# Fitting a minibinder to the helical surface of YdiV

The surface this binder covers is mostly helical, with a patch of nonpolar side chains bordered by polar and charged ones. It belongs to YdiV, an anti-FlhC(2)FlhD(4) factor from Enterobacteriaceae.

Target sequence: MHFSAFRLQQAIRNREFTPFYQPIVCATGGEVVGCEMLARWLHPQKGLLSAGNFIPAIEATGLGGALLRGLADEVCGDGQDLARSAGRRLMMTLNLSLSLVMTPLFRPHLLALSIRLEQAGMTPVFEITEREDIRAFPQAAVFRQLAAGGLRFAVDDFGTGHAGPASTVADRMIARTVSLARC

Starting minibinder, 73 residues: MSREEREEARRRAREMIRELERRGMDPEDLAALREFSDQELRSIDRLLKRGASLEEIKEVVREVMEAKRRRRR

Predicted structure:
């Protein structure tokens, strides 16, 4: 599907996007250890659209930051409710593009979101869905700086979209955080 | 958590706030930190100790505080 930047901005302003959550279970014990936040679009004409139908357009138009900021209050509130219902801290994975991570002006918003989720009882892990070489300078340096500031990252293996321990050097730097979710 | 751990956390938060004041953080942002939890203050201290600029810390503090205000009714 093709959507213009204007239409996508309008959808964000009108709160047509909503977060959905998919459980993450422990591979050895089967208990729920967290969730993956997945954006959905409640499109007024097309109905409920999954991320695959609109995220490429969001990324092509540079609106990933605006989308995430538009969902942040709901995601933090939902995270609090989920952690309270579980009676313990849960992991939450959130998908980010590499280009958004590399955007310096967005960095304070990522840090603030992470602090808010931690306070809500969630441990956020930001999954990088692009498979560009994140080991190369300056990408690796940015990831190290953000990780030192408290952000946790994971990288999907070779663009398949599988959630997992990862297959890159940068994954090995931050995959230890995702390994805590493996029980 | 132990009493000693809580006391150390409060000491570190006070030291962090004094350092931000020395670097010139405005009084409004310093006052906002008084509404932060111990966990939130530890997160700000981590940013300071890992070399975040004063401007980045200000933006993080302001966004967290604005979200807290939206959450109150």
């Amino acid at each position: 599907m093709h959507f213009s930047a204007f239409r996508l901005q309008q959808a964000i302003r009108n709160r047509e996007f909503t977060p959905f959550y998919q459980p993450i279970v422990c591979a050895t014990g089967g208990e729920v250890v967290g969730c993956e936040m997945l954006a959905r679009w409640l499109h007024p004409q097309k109905g409920l659209l999954s991320a695959g139908n609109f995220i490429p357009a969001i990324e092509a138009t540079g609106l990933g930051g605006a989308l995430l900021r538009g969902l942040a209050d709901e995601v933090c509130g939902d995270g609090q409710d989920l952690a309270r219902s579980a009676g313990r801290r849960l992991m939450m994975t959130l998908n980010l593009s590499l280009s958004l991570v590399m955007t310096p002006l967005f960095r304070p918003h990522l840090l603030a979101l992470s602090i808010r989720l931690e306070q809500a009882g969630m441990t956020p892990v930001f999954e990088i869905t692009e498979r560009e070489d994140i080991r190369a300078f300056p990408q690796a340096a940015v990831f190290r700086q953000l990780a030192a500031g408290g952000l946790r990252f994971a990288v999907d293996d070779f663009g398949t979209g599988h959630a997992g321990p990862a297959s890159t050097v940068a994954d090995r730097m931050i995959a230890r955080t995702v390994s805590l979710a493996r029980c | 958590m132990s009493r000693e751990e809580r006391e150390e956390a409060r000491r570190r938060a006070r030291e962090m706030i004094r350092e931000l004041e020395r670097r010139g953080m405005d009084p409004e942002d310093l006052a906002a930190l008084r509404e932060f939890s111990d966990q939130e203050l530890r997160s700000i201290d981590r940013l300071l100790k890992r070399g975040a600029s004063l401007e980045e810390i200000k933006e993080v503090v302001r966004e967290v505080m604005e979200a807290k205000r939206r959450r109150r009714r």

All structures and outcomes here are computed predictions about the interface, not measurements. Each variant is made from, and compared with, the parent sequence, meaning the best design so far. Mutations are always in the binder.

## 1. L47->F/E56->R

What happens to binding with L47->F/E56->R, where L47 rests on target L111 and G149, and E56 on target R107 and L111?

Predicted binding deteriorates sharply, and no reliable pose emerges. The ring may crowd the surface, or arginine may repel target R107, but the two effects cannot be separated.

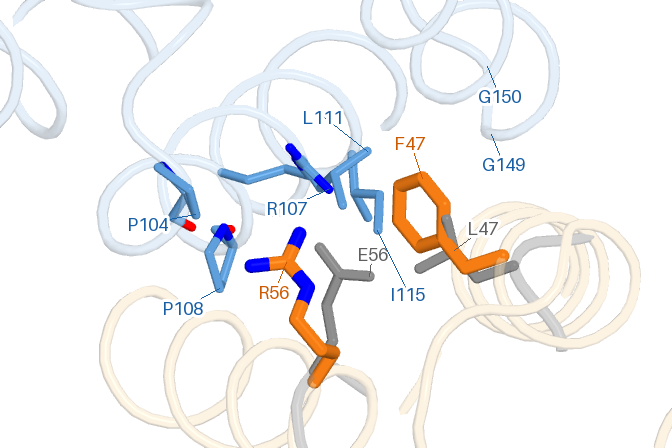
L47->F/E56->R overlaid on the parent pose near target R107, L111 and G149, with old side chains gray, new ones orange and target residues blue. In every panel, a dashed line is a polar contact in that particular model; the discussion ignores those that don't recur across predictions.

## 2. S37->H/Q39->K

Binder S37 hydrogen-bonds to target Q119, while Q39 grazes target E118 and Q119. Is S37->H/Q39->K worse at binding than the parent sequence?

Yes, it is predicted to be far worse. Its placement is uncertain, perhaps because histidine cannot reproduce the small serine's hydrogen bond, though lysine may also contribute.

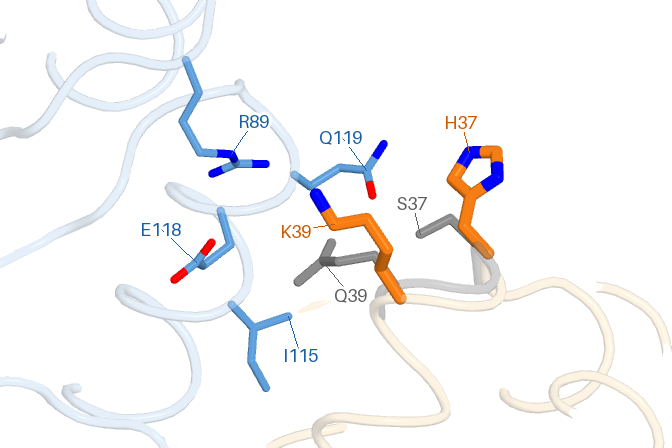
S37->H/Q39->K overlaid on the parent pose near target E118 and Q119.

## 3. Q39->L

Is Q39->L alone, at that light contact with target E118 and Q119, good or bad for binding?

Very bad, by prediction, with no dependable pose. This exposed edge may prefer a polar side chain, but so faint a contact does not explain so large a loss.

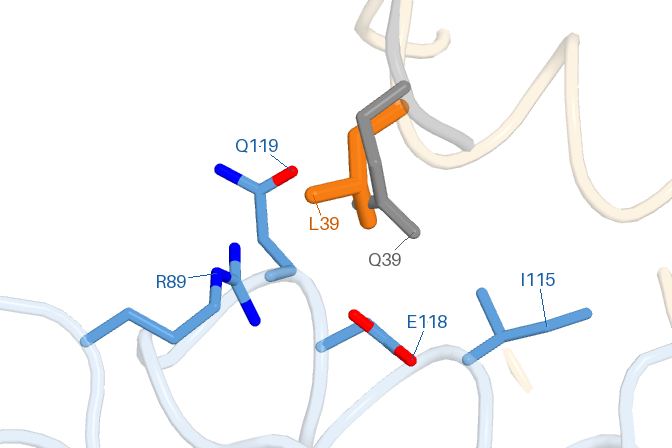
Q39->L overlaid on the parent pose near target E118 and Q119.

## 4. E40->G/E56->D

Binder E40 lies against target I115 and Q119, and E56 against target R107 and L111. How does binding respond to E40->G/E56->D?

It is expected to fall steeply, and the binder cannot be placed reliably. Glycine removes a packing side chain and may loosen the binder's third helix, while aspartate has less reach than glutamate.

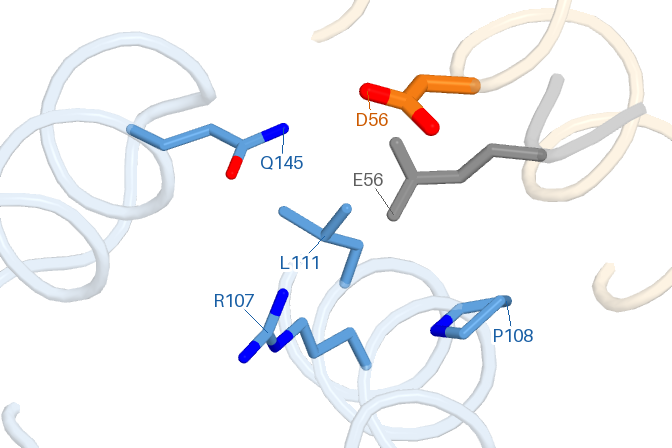
E56->D with target R107, P108 and L111.

## 5. R50->N/E63->D

Binder R50 touches target A148, while E63 hydrogen-bonds to target H109 and leans on it and A112. Does R50->N/E63->D bind worse than the parent sequence?

Yes, modelled binding is much worse, without a clear pose. One possibility is that aspartate falls short of target H109, but neither mutation is tested alone.

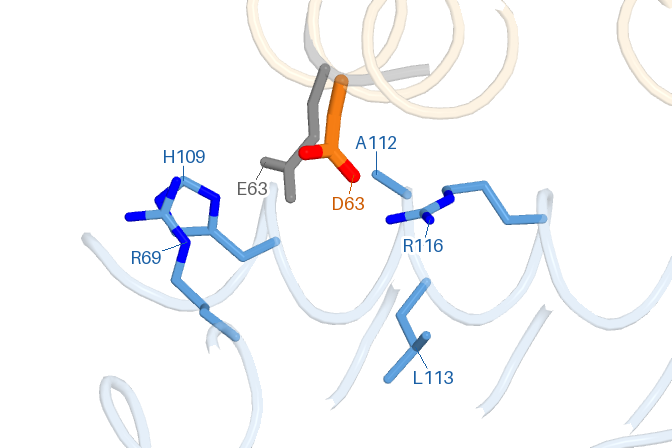
E63->D overlaid on the parent pose near target H109 and A112.

## 6. E56->D/E59->A

Binder E56 meets target R107 and L111, and E59 meets target P108. Does E56->D/E59->A help or harm binding?

It greatly harms predicted binding and leaves the pose unsettled. Both side chains get shorter, which may uncover this end of the target helix.

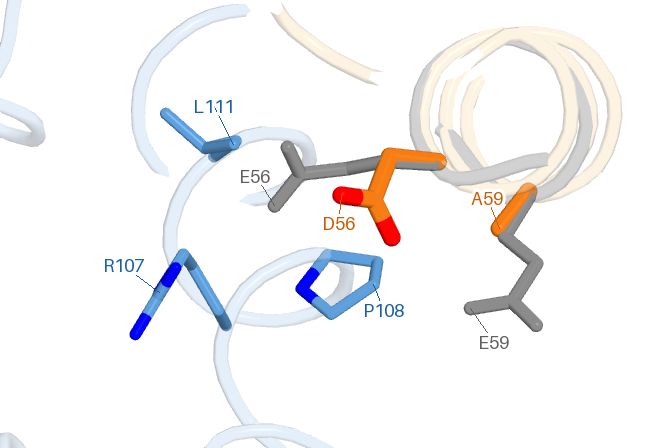
E56->D/E59->A overlaid on the parent pose near target R107, P108 and L111.

## 7. A67->D

What becomes of binding with A67->D, where the alanine sits against target R116?

Computed binding drops heavily, with no trustworthy pose. Aspartate might seem a natural partner for arginine, but target D73 is also nearby. Repulsion, or aspartate's poor fit in helices, could outweigh any attraction.

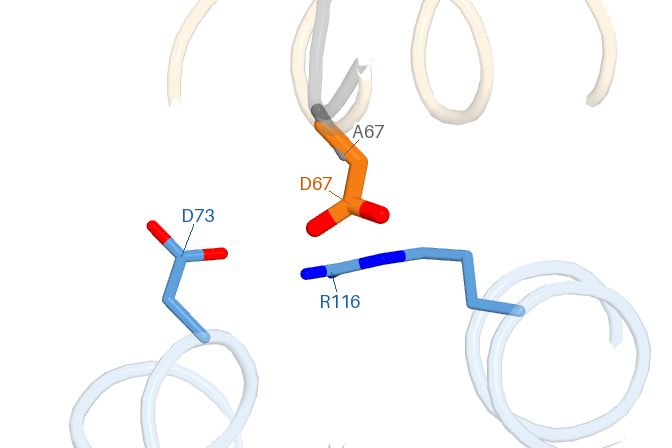
A67->D overlaid on the parent pose near target D73 and R116.

## 8. Q39->A/V64->T

Binder Q39 brushes target E118 and Q119, and V64 nestles against target A112 and I115. Is Q39->A/V64->T worse than the parent sequence?

Yes, far worse in the prediction, and its position is unresolved. Threonine resembles valine in shape but brings a hydroxyl to a nonpolar patch. That, or losing the polar glutamine, may be responsible.

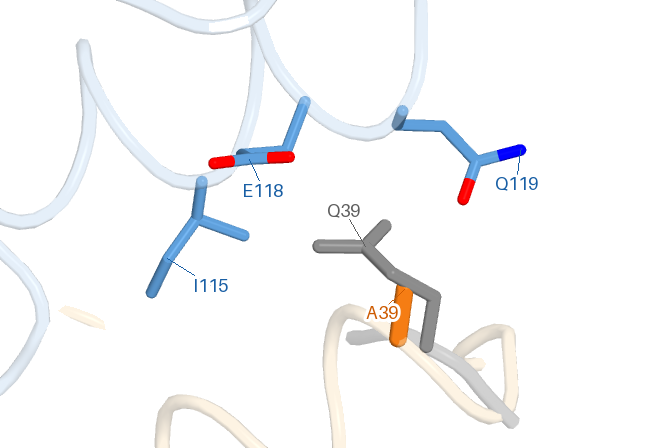
Q39->A overlaid on the parent pose near target E118 and Q119.

## 9. R50->Y/V60->I

Binder R50 rests on target A148, and V60 on target P108, L111 and A112. Is R50->Y/V60->I good or bad for binding?

Very good, by prediction, and this variant becomes the parent sequence. Both new residues keep the old partners, while binder E56 loses its contact with target L111. Isoleucine's extra carbon may fill the nonpolar patch more snugly, but the contacts do not explain the gain, and neither mutation can take sole credit.

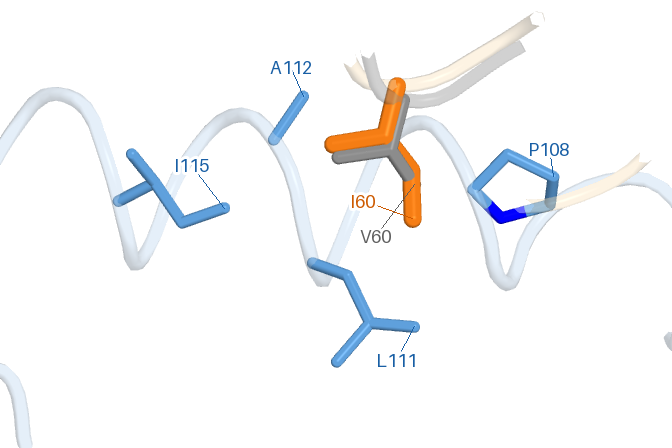
V60->I with target P108, L111 and A112.

## 10. E40->Y/I60->E

What happens with E40->Y/I60->E, where E40 touches target I115 and Q119, and I60 covers target P108, L111 and A112?

Binding is predicted to deteriorate severely, with no firm pose. Burying glutamate's charge against nonpolar residues is probably costly, and the bulky tyrosine may add to that.

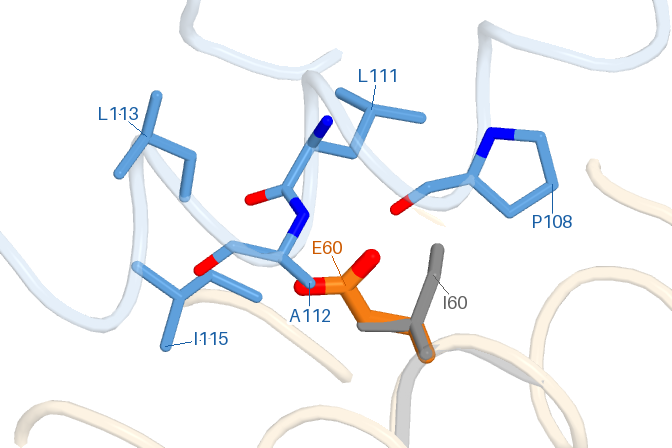
I60->E overlaid on the parent pose near target P108, L111 and A112.

## 11. E40->I

Is E40->I, which changes only the glutamate lying on target I115 and Q119, worse than the parent sequence?

Yes, predicted binding is much worse. Isoleucine keeps both partners, and binder V64 gains contact with target R116. However, binder S37 loses its hydrogen bond to target Q119, and binder Q39 and S43 part from target E118 and I115, respectively. The branched side chain may prevent its neighbours from seating properly.

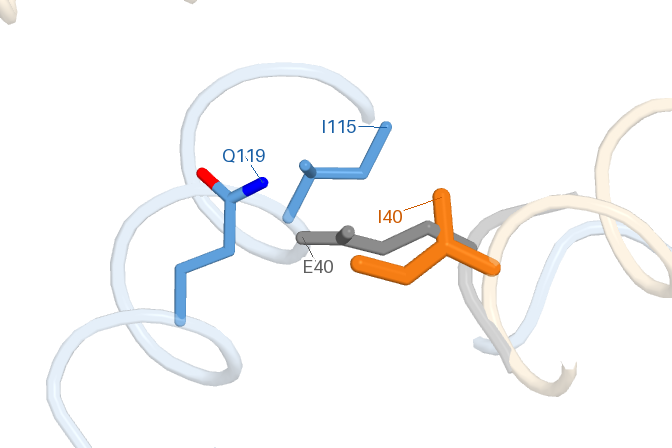
E40->I with target I115 and Q119, the parent overlaid on the new pose.

## 12. E40->L/E63->V

Binder E40 contacts target I115 and Q119, while E63 hydrogen-bonds to target H109 and touches A112. Is E40->L/E63->V helpful or harmful?

Very harmful to modelled binding, with no convincing placement. Valine's side chain cannot form the histidine hydrogen bond, and leucine may suit the partly polar site poorly.

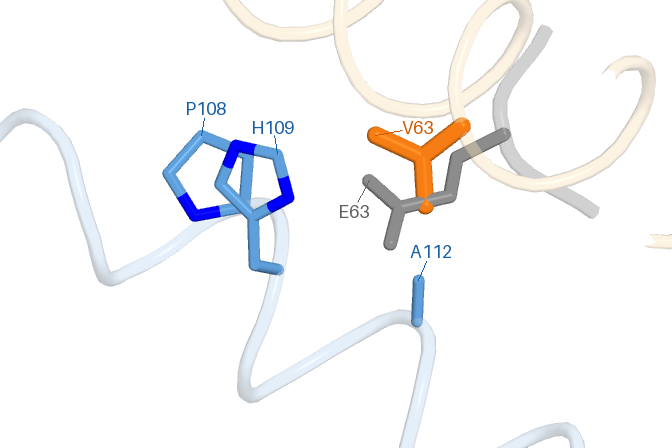
E63->V with target P108, H109 and A112.

## 13. Y50->F/E63->K

How does binding change with Y50->F/E63->K, where Y50 lies on target A148 and E63 hydrogen-bonds to target H109?

It is expected to weaken greatly, and the pose is uncertain. Lysine reverses the charge and cannot accept a hydrogen bond, which is a plausible cause, although tyrosine's hydroxyl disappears at the same time.

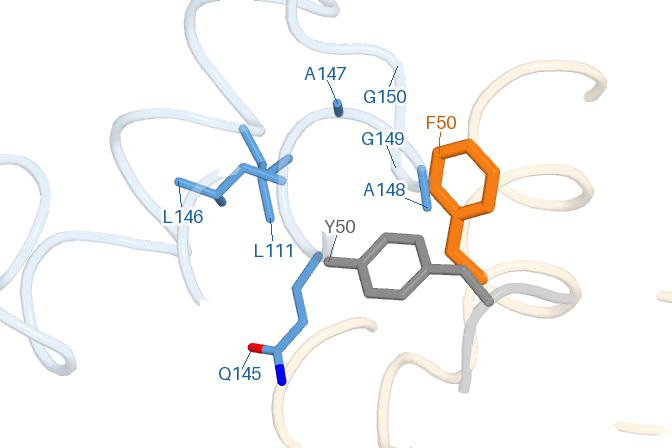
Y50->F overlaid on the parent pose near target Q145, A148 and G149.

## 14. A52->F

Binder A52 sits in a loop and has no consistent contact with the target. Does A52->F bind worse than the parent sequence?

No, it is predicted to bind better, and it becomes the parent sequence. The ring reaches target L111, Q145 and G149, and binder R46 gains hydrogen bonds to the backbone of target A147 and A148. Phenylalanine probably extends the nonpolar contact and steadies the neighbouring binder helix.

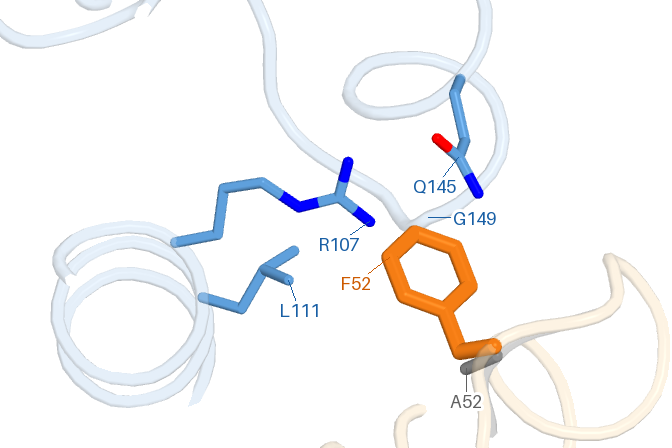
A52->F with target L111, Q145 and G149.

## 15. I44->N/R46->K

Binder I44 skims target I115, while R46 hydrogen-bonds to the backbone of target A147 and A148 and lies over G149 and G150. Is I44->N/R46->K good or bad for binding?

Very bad, as computed. The binder adopts a different pose, with N44 just reaching target R131 and K46 just reaching target N95. Lysine may be unable to match arginine's spread of hydrogen bonds, and asparagine may disturb the binder's own packing.

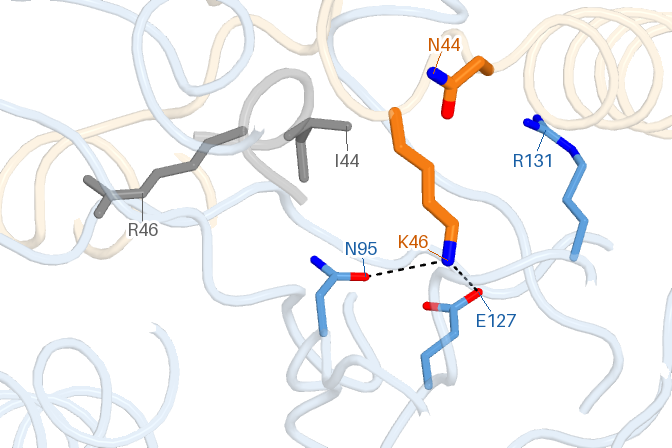
I44->N/R46->K with target N95 and R131, the parent overlaid on the new pose.

## 16. Q39->T/Y50->N

Binder Q39 now rests on target E118 and hydrogen-bonds to its backbone, while Y50 touches target A148. What does Q39->T/Y50->N do to binding?

Predicted binding stays about level, and the parent sequence is kept. T39 still touches target E118 but lacks the hydrogen bond, while N50 touches target A148 and adds a hydrogen bond to its backbone. The loss and gain may cancel.

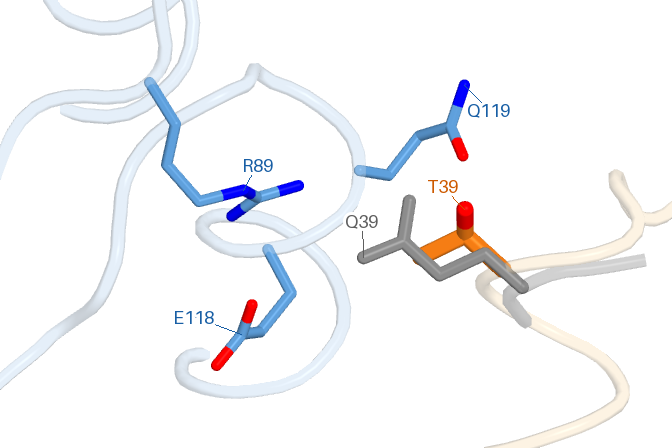
Q39->T with target R89, E118 and Q119.

## 17. Y50->N/I60->T

Is Y50->N/I60->T worse than the parent sequence, in which Y50 meets target A148 and I60 covers target P108, L111 and A112?

No, they are predicted to be comparable, and the parent sequence stays. N50 again hydrogen-bonds to the backbone of target A148, while T60 keeps target L111 and A112 but loses P108. Binder F52 gains target L146, and binder Q39 stops packing against target E118. The new contacts may offset the smaller, more polar threonine.

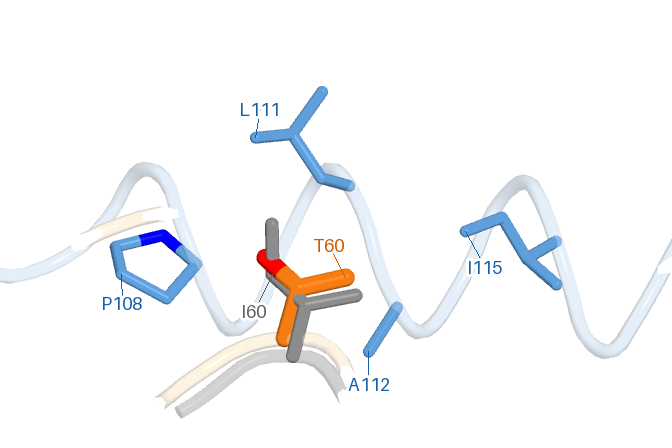
I60->T with target P108, L111 and A112.

## What does this target want from a binder?

The best design carries R50->Y/A52->F/V60->I and is predicted to bind far better than the start, with a confidently modelled interface.

Final sequence: MSREEREEARRRAREMIRELERRGMDPEDLAALREFSDQELRSIDRLLKYGFSLEEIKEIVREVMEAKRRRRR

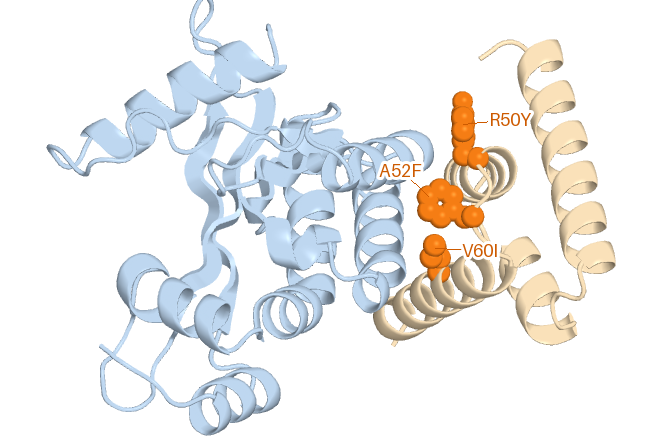
The final complex, with the target pale blue, the binder pale orange and R50->Y/A52->F/V60->I as orange spheres.

The predictions favor nonpolar cover for target P108, L111, A112, I115 and G149, supplied by binder L47, I60, V64 and F52. Only F52 has its benefit shown in isolation. Binder position 60 takes isoleucine, or threonine when paired with N50, and position 50 accepts tyrosine or asparagine in the variants carrying F52.

Around that centre, they favor keeping polar partners: binder S37 for target Q119, E40 for target I115 and Q119, R46 for the backbone of target A147 and A148, and E63 for target H109. Binder E56 forms a salt bridge with target R107 in the final model. Every variant altering one of these fares much worse, though usually alongside a second mutation.

The clearest things to avoid, each predicted to be harmful alone, are leucine at binder position 39, isoleucine at 40 and aspartate at 67. Paired mutations also argue against putting charge into the nonpolar centre or shortening the glutamates at its rim.